Fitting a minibinder against the strands and loops of a monooxygenase domain

A protein surface built from beta strands and loops poses a chemical problem. Its polar groups are well served by water, so a partner that covers them has to supply hydrogen bonds of its own while also fitting the greasy and aromatic side chains between them. Here that surface belonged to a copper type II ascorbate-dependent monooxygenase C-terminal domain-containing protein from Acidobacteriota, and the partner was a 65-residue minibinder.

Target sequence: MTFLIPPGAENHEATACHTFPEDVHIISLMPHMHVRGKDMQIKAVYPNGKSEILLSVPKYSFSWQTTYYFKRPVAIPKGTRIEVVGHFDNSAKNKYNPDPTKAVRWGDPTYDEMLIGWVDYVKDGDQFTKPAVTSSSASASK

Starting binder: MGIEVFAPKVKSKEEAERLARAFVEELREMVGEARLVELGRDENGEWKFVVQSKNREYILLFEEE

Backbone model:
């Protein structure tokens, strides 16, 4: 669906998703919306059918954007779908809303909106694919 | 490490490019430097935009509806 927030909508839902094509570990998440951003949830749907909420931001603030680091990297097997759900307040009740009478599209921070779940991750196949070796040029210096 | 950005579905290449360029401009405002360095399709047929800023790469993927 095209990204479009109706005029006056108090709780317009928008979604995005991505399926990882390989095993990864997620390091951090950063929800990103503009002044109409109300809340965001990021969920993992694993290949075995189970799901897990990775992040829930029930009261989003554009002026206080935070990167949320996991205490331990989160294992994400190949085939896991990351689902982002966010809600927007395009009503006159939102005091930061420049114009509740206009439909809002994707664009700049002043007049438009975005729905982005930023994901910082490492590919499991990229690190330490070979065991540590004991031979090195440094052995000649002893 | 790369950072992957999840974005909504798009109707066309032109829409994907417009969304990606809006992000590039916002990234310039946030961190002072951003450039689009690649535009194409990924292995799954999604529109792929690679954006460089400082020592990081941002990958935007847009699925066509």
């Amino acid at each position: 669906m095209t990204f479009l927030i109706p005029p006056g909508a108090e709780n317009h839902e928008a979604t995005a998703c991505h399926t990882f094509p390989e095993d990864v570990h997620i390091i951090s998440l950063m929800p990103h919306m503009h002044v109409r951003g109300k809340d965001m949830q990021i969920k993992a749907v694993y290949p075995n059918g189970k799901s897990e909420i990775l992040l829930s931001v029930p009261k989003y603030s554009f002026s206080w954007q935070t990167t949320y680091y996991f205490k331990r990297p989160v294992a994400i097997p190949k085939g896991t779908r990351i689902e982002v759900v966010g809600h927007f307040d395009n009503s006159a009740k939102n005091k930061y809303n420049p114009d509740p009478t206009k439909a809002v599209r994707w664009g700049d921070p002043t007049y438009d909106e975005m729905l982005i779940g930023w994901v910082d991750y490492v590919k499991d196949g990229d690190q330490f694919t070979k065991p540590a070796v004991t031979s090195s040029s440094a052995s000649a210096s002893k | 490490m790369g950072i992957e950005v999840f974005a909504p579905k798009v109707k066309s290449k032109e829409e994907a490019e417009r969304l990606a360029r809006a992000f590039v401009e916002e990234l310039r405002e946030m961190v002072g430097e951003a450039r689009l360095v690649e535009l194409g399709r990924d292995e799954n047929g999604e529109w792929k935009f690679v954006v460089q800023s400082k020592n990081r790469e941002y990958i935007l993927l847009f699925e066509e509806e």

Every structure and effect described here was computed, and none was measured. Each round altered the best design so far, called the template, and was compared with it. The starting binder could not be placed on the target with confidence.

Round 1 made the changes F6L+E25K, which likely won on binding against the starting design. A defined complex appeared. Leu6, in the binder's first strand, nestled against the target's His18, Ile82, Val84 and Val119 and hydrogen bonded backbone to backbone with Gly117. Lys25, in the binder's helix, made no lasting contact. Leucine may suit that mostly greasy patch better than a rigid ring, but neither change was tried alone. The pair became the template.

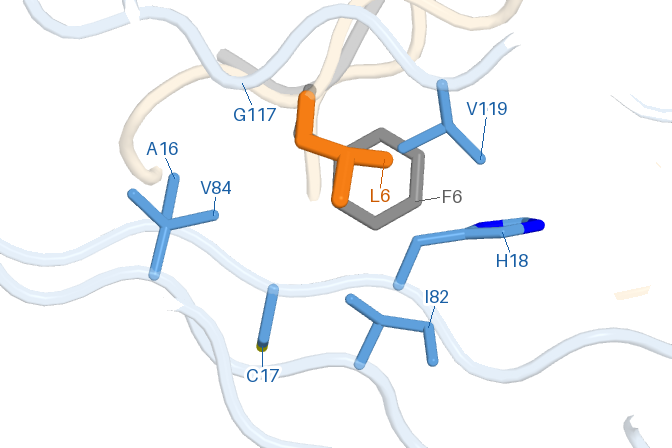
F6L near target His18, Ile82, Val84, Gly117 and Val119, with the old side chain in gray, the new one in orange and target residues in blue. Here and below, any dashes link polar atoms that lie close in one sampled model; only those that persist from model to model count as bonds in the text.

Round 2 tried L19V, which was likely detrimental to binding relative to the template. Leu19, in the binder's helix, had rested on the target's Trp106 and hydrogen bonded to it through its own backbone. With valine, the model no longer settled on a placement. Valine is shorter and branches close to the backbone, so it may have reached the ring poorly or unsettled the helix.

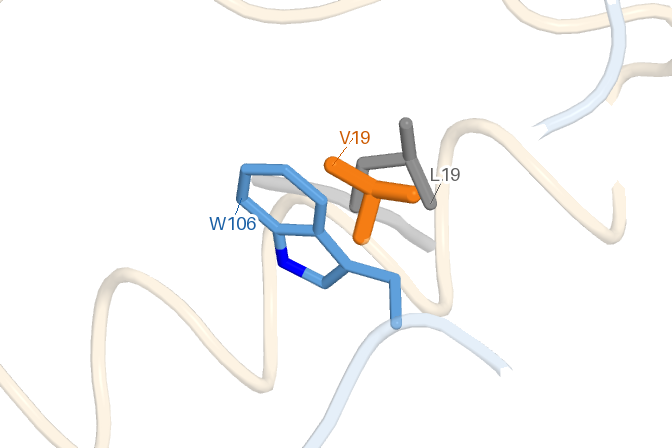
L19V beside target Trp106.

In round 3, the L19M variant was predicted to be a stronger binder than the template. Met19 kept both the packing and the hydrogen bond with the target's Trp106, while the binder's Lys9 came near the like-charged target Arg81. Those contacts show no obvious gain, though a long, flexible, sulfur-bearing side chain may mold better to a tryptophan ring. Met19 was carried forward.

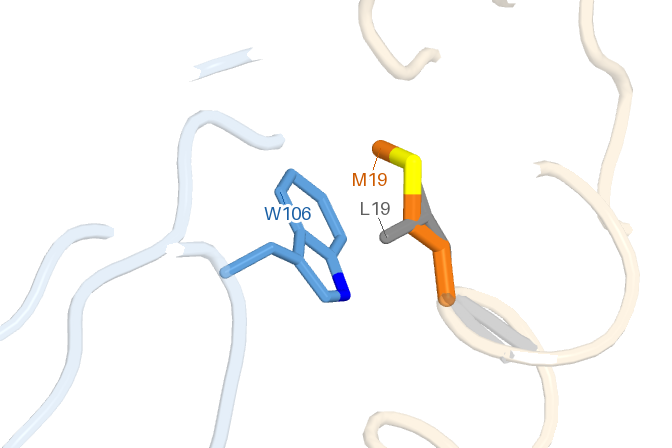
L19M beside target Trp106.

Following G2F in round 4, the binder was expected to bind about as strongly as before. Position 2, in its first strand, kept a backbone hydrogen bond with the target's Tyr121, and the new ring lay against Tyr121 and Lys123. The extra contact brought no clear benefit, and Gly2 stayed.

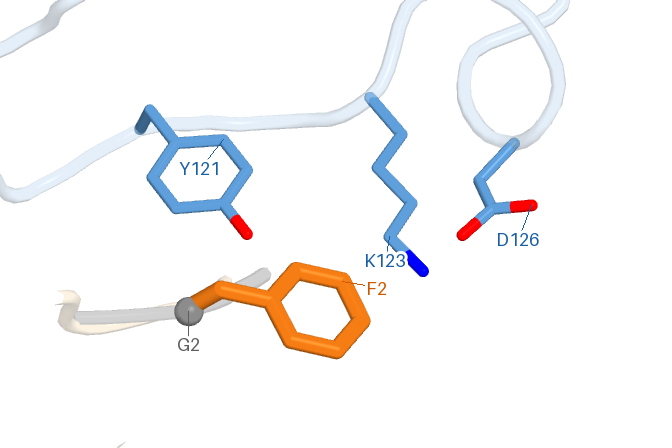
G2F with target Tyr121, Lys123 and Asp126.

Round 5 brought A22E+F23N, and the prediction was that it bound the target far worse. In the binder's helix, Ala22 had sat against the target's Gly107, and Phe23 against Ile116 and Trp118. The variant had no reliable docking position. Putting a charge and a polar amide on this greasy face probably spoiled the fit, though the blame could not be divided.

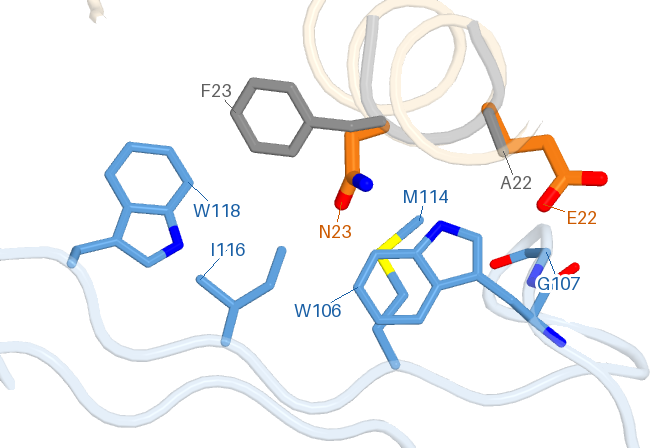
A22E+F23N laid onto the earlier design's pose, with target Trp106, Gly107, Met114, Ile116 and Trp118.

Round 6 tested E46A, which likely tied with the template on binding. Glu46, in the binder's third strand, had hydrogen bonded to the target's His18, whereas alanine made no steady contact. A salt bridge from binder Arg56 to target Asp120 also disappeared. Neither interaction seemed essential, perhaps because water serves such groups nearly as well. The template stood.

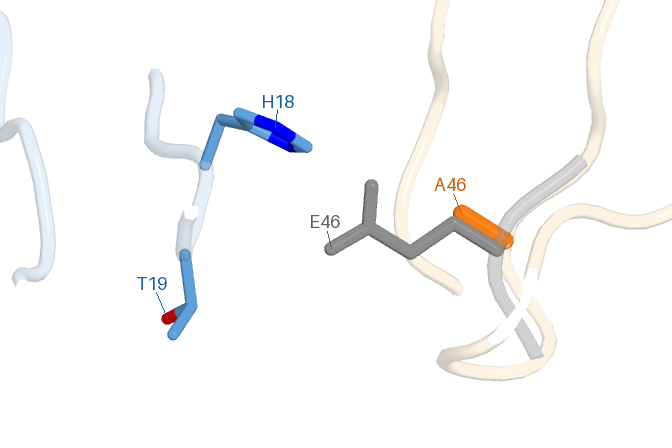
E46A near target His18 and Thr19.

In round 7, G2R+E46N was likely neutral for binding and was not kept. The binder's Arg2 held the backbone bond to target Tyr121 and leaned on Tyr121 and Lys123, despite sharing the lysine's charge. Asn46 gave up the bond to His18. Elsewhere, the binder's Glu43, Asn44 and Leu61 lost their contacts with target Pro21, Thr19 and His18, respectively, with no evident net cost.

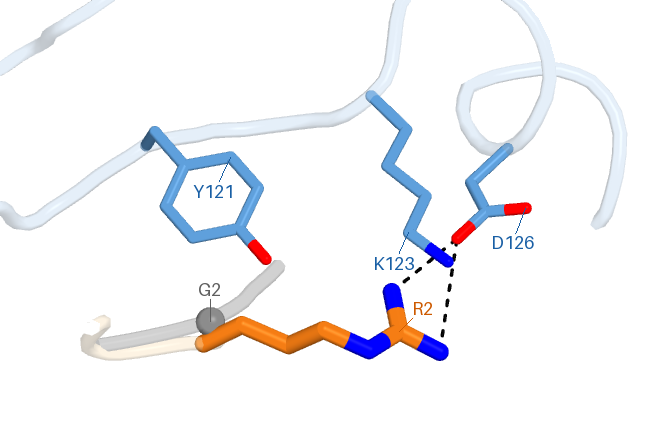
G2R with target Tyr121, Lys123 and Asp126.

The E15D variant of round 8 was computed to bind much like the template. Glu15, in the binder's helix, had only grazed the target's Thr2 and Phe3, and the shorter aspartate grazed just Thr2. Trimming so light a contact while preserving the charge apparently mattered little, and Glu15 remained.

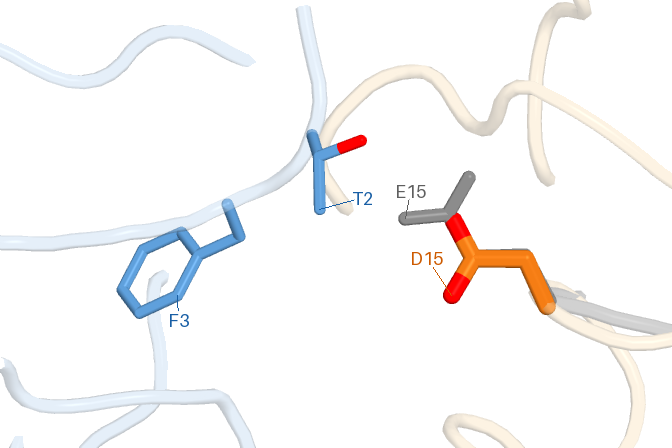
E15D near target Thr2 and Phe3.

Following R56Y in round 9, the binder was predicted to bind more weakly. Arg56, in its fourth strand, had formed a salt bridge with the target's Asp120, and tyrosine found no steady partner. Losing the charge near an acid is a plausible cause, but the same bridge had vanished harmlessly in round 6, so the contacts do not fully explain this result.

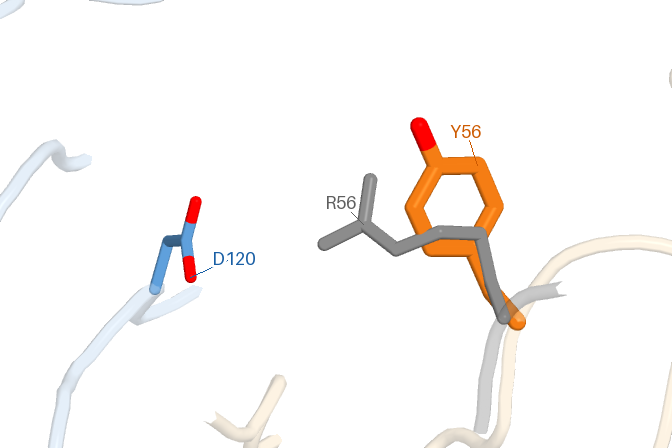
R56Y near target Asp120.

With G2P+L6Q in round 10, the modelled binding was far worse. The binder's Gly2 and Leu6 had both hydrogen bonded to the target's backbone, at Tyr121 and Gly117, and the variant could not be placed with confidence. Proline lacks the backbone NH used in strand pairing, while glutamine brings a polar amide to the patch around target Ile82 and Val119. Either could have done the damage.

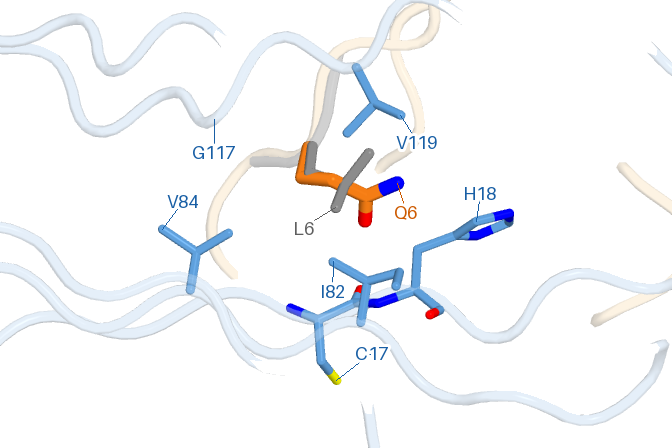
L6Q among target Cys17, His18, Ile82, Val84, Gly117 and Val119.

Round 11 made the change I3N, which likely won against the template on binding. Ile3, in the binder's first strand, had pressed against the target's Asp120, while asparagine only brushed Val119, Asp120 and Tyr121. No new bond accounted for the gain. One reading is that a greasy side chain had been an awkward neighbor for an acid that prefers water. Asn3 joined the template.

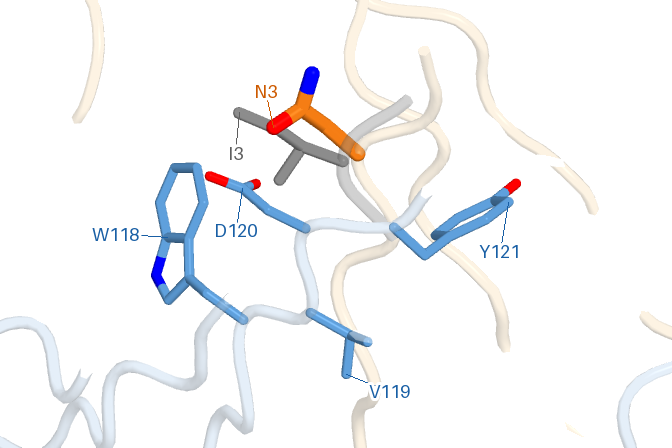
I3N alongside target Trp118, Val119, Asp120 and Tyr121.

In round 12, F23G was likely very detrimental to binding. It removed the binder's ring from the target's Ile116 and Trp118, and no dependable complex remained. Unlike round 5, this isolated position 23. Glycine leaves a hydrophobic gap and also tends to loosen a helix, and both effects may have contributed.

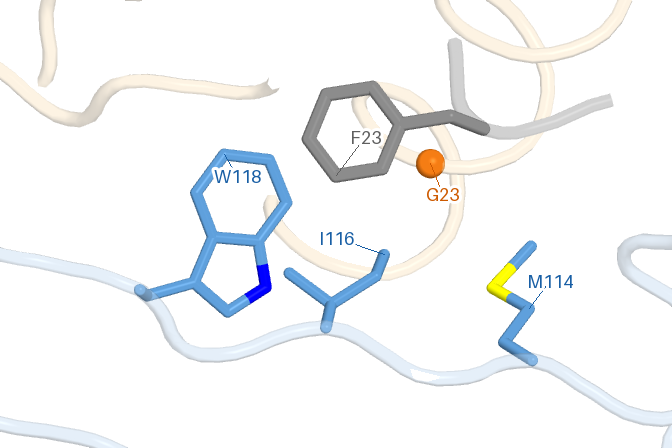
F23G facing target Met114, Ile116 and Trp118.

Round 13 gave the K25H variant, predicted to be a weaker binder than the template. The binder's Lys25 had by then come just within reach of the target's Asp108, and histidine made no lasting contact. Binder Ala22 gained a contact with target Gly107, while binder Met1 lost one with Val122. A positive charge near the aspartate may have helped, though the evidence was thin.

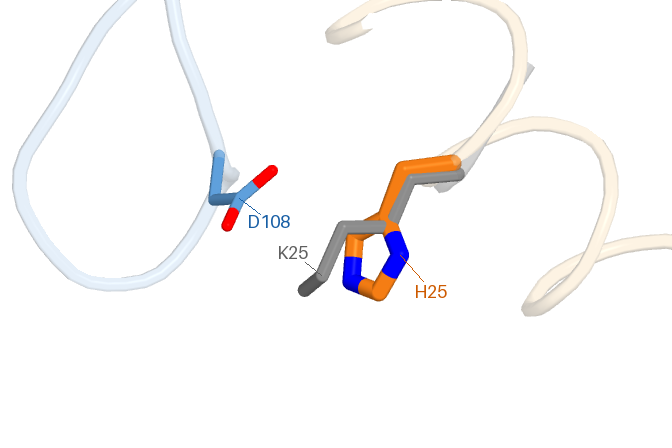
K25H near target Asp108.

Following E46F in round 14, the binder was expected to bind far more weakly. The ring scarcely met the target's His18, to which the glutamate had hydrogen bonded, and the binder's loop residues Glu43 and Asn44 lost hold of target Pro21 and Thr19. Similar losses had been tolerated in round 7, so the ring's bulk or greasiness was the likelier trouble.

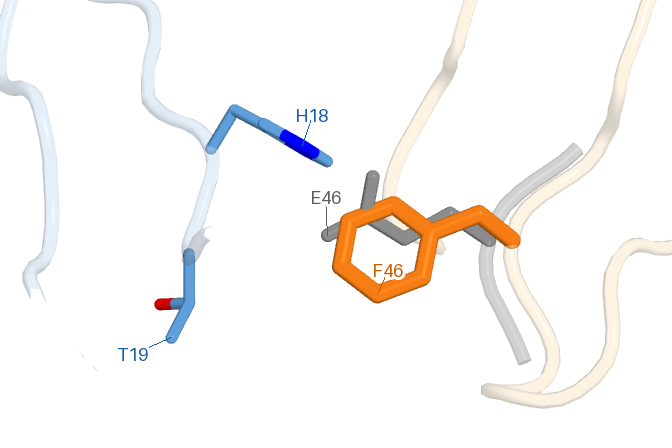
E46F near target His18 and Thr19.

Round 15 combined K25Y+N44Q, and the prediction was much poorer binding. Tyr25 lost the binder's faint contact with target Asp108. In the binder's loop, Asn44 had hydrogen bonded to the backbone of target Thr19, but the longer glutamine lay on Pro21 instead, and binder Glu43 lost its contact there. New contacts elsewhere, including a bond from binder Arg18 to the backbone of target Trp106, did not compensate. The two changes could not be judged separately.

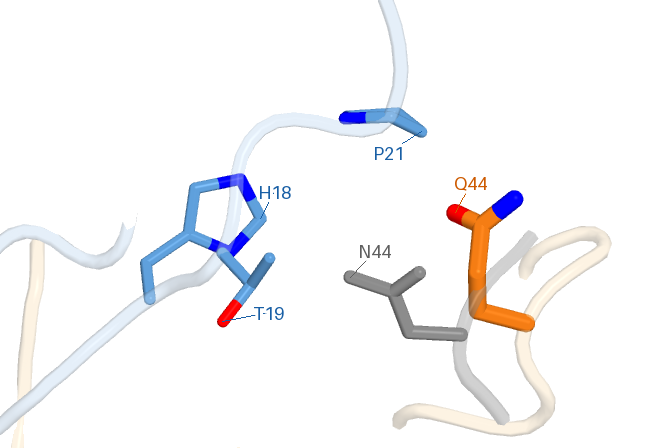
N44Q with target His18, Thr19 and Pro21.

Round 16 tried E46Y, which likely lost to the template on binding by a wide margin. Tyrosine replaced the glutamate's bond to target His18 with packing on that residue and a hydrogen bond to the backbone of Thr19. Yet the binder's Glu43 and Asn44 again lost their contacts. Two aromatic rings had now fared badly here, suggesting that bulk was unwelcome even when it made contacts of its own.

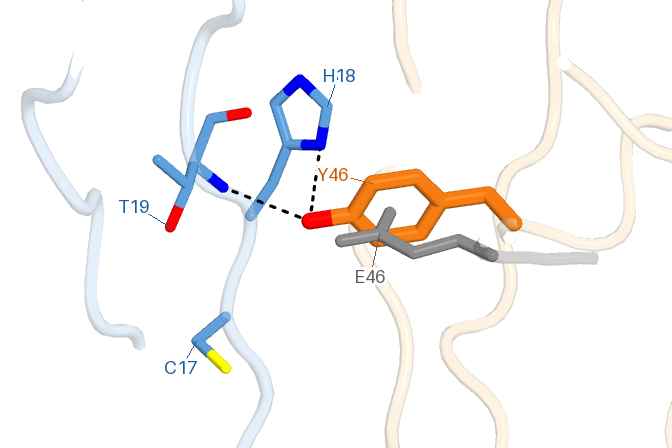
E46Y with target Cys17, His18 and Thr19.

In round 17, E4K+E46S was likely highly beneficial for binding. The binder's Glu4, in the first strand, had hydrogen bonded to the target's His18 and Tyr121 and rested on Tyr121. Lys4 kept the bond to His18 and the backbone pairing with Val119, lost the bond to Tyr121, and packed against His18, Phe20 and Tyr121 together. Ser46 gave up the glutamate's bond to His18 and made no steady contact. A long, positively charged side chain suits a cluster of aromatic rings, and the earlier tie with Ala46 hints that Lys4 mattered more, but neither change was isolated. Both were carried forward.

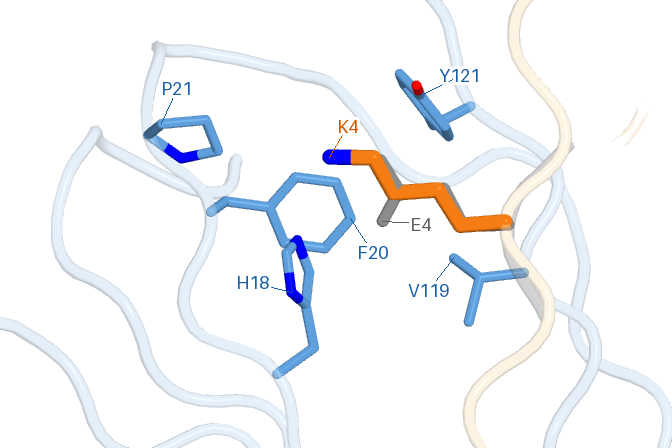
E4K among target His18, Phe20, Pro21, Val119 and Tyr121.

The G2K+N3T variant of round 18 was predicted to bind about as well as the template. The binder's Lys2 kept the backbone bond to target Tyr121 and lay against Tyr121 and the like-charged Lys123. Thr3 went beyond the light touch of asparagine, packing on target Trp118 and hydrogen bonding to Asp120. Added contacts at this end of the strand again brought no clear advantage, and the template was retained.

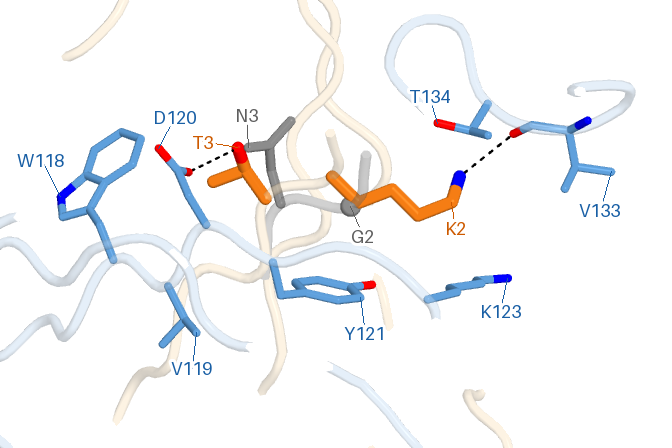
G2K+N3T with target Trp118, Val119, Asp120, Tyr121, Lys123, Val133 and Thr134.

The best design overall came from round 17 and carried I3N+E4K+F6L+L19M+E25K+E46S. It had a confidently modelled interface and was predicted to bind far better than the start.

Final binder: MGNKVLAPKVKSKEEAERMARAFVKELREMVGEARLVELGRDENGSWKFVVQSKNREYILLFEEE

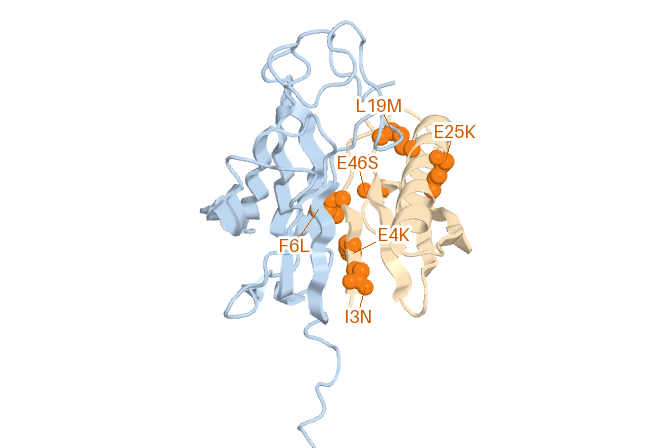
The whole final complex, with the target in pale blue, the binder in pale orange and the side chains that differ from the start as orange spheres.

For this target, the predictions favor a binder strand that pairs with the target's backbone at Tyr121, Val119 and Gly117, through binder positions 2, 4 and 6. Position 2 accepted a range of side chains, and position 3 did best with a small polar one. The best design had lysine at 4 against the target's His18, Phe20 and Tyr121, and leucine at 6 against Ile82 and Val119, although each arrived with a second change.

The predictions also favor hydrophobic support from the binder's helix, with methionine at 19 on target Trp106 and phenylalanine at 23 on Ile116 and Trp118. Binder Val5, Pro8 and Tyr58 added packing to that face, while Glu26 hydrogen bonded to target His32 and His34 and Glu63 paired with Arg81, but none of these was varied. Lysine at binder position 25 and arginine at 56 were preferred to the replacements tried, for less certain reasons, and position 46 did well when small.

They argue against valine at binder position 19, removing the ring at 23, and aromatic residues at 46. Proline at 2, glutamine at 6, glutamate at 22, tyrosine at 25 and glutamine at 44 also deserve caution, though each was seen only as part of a pair.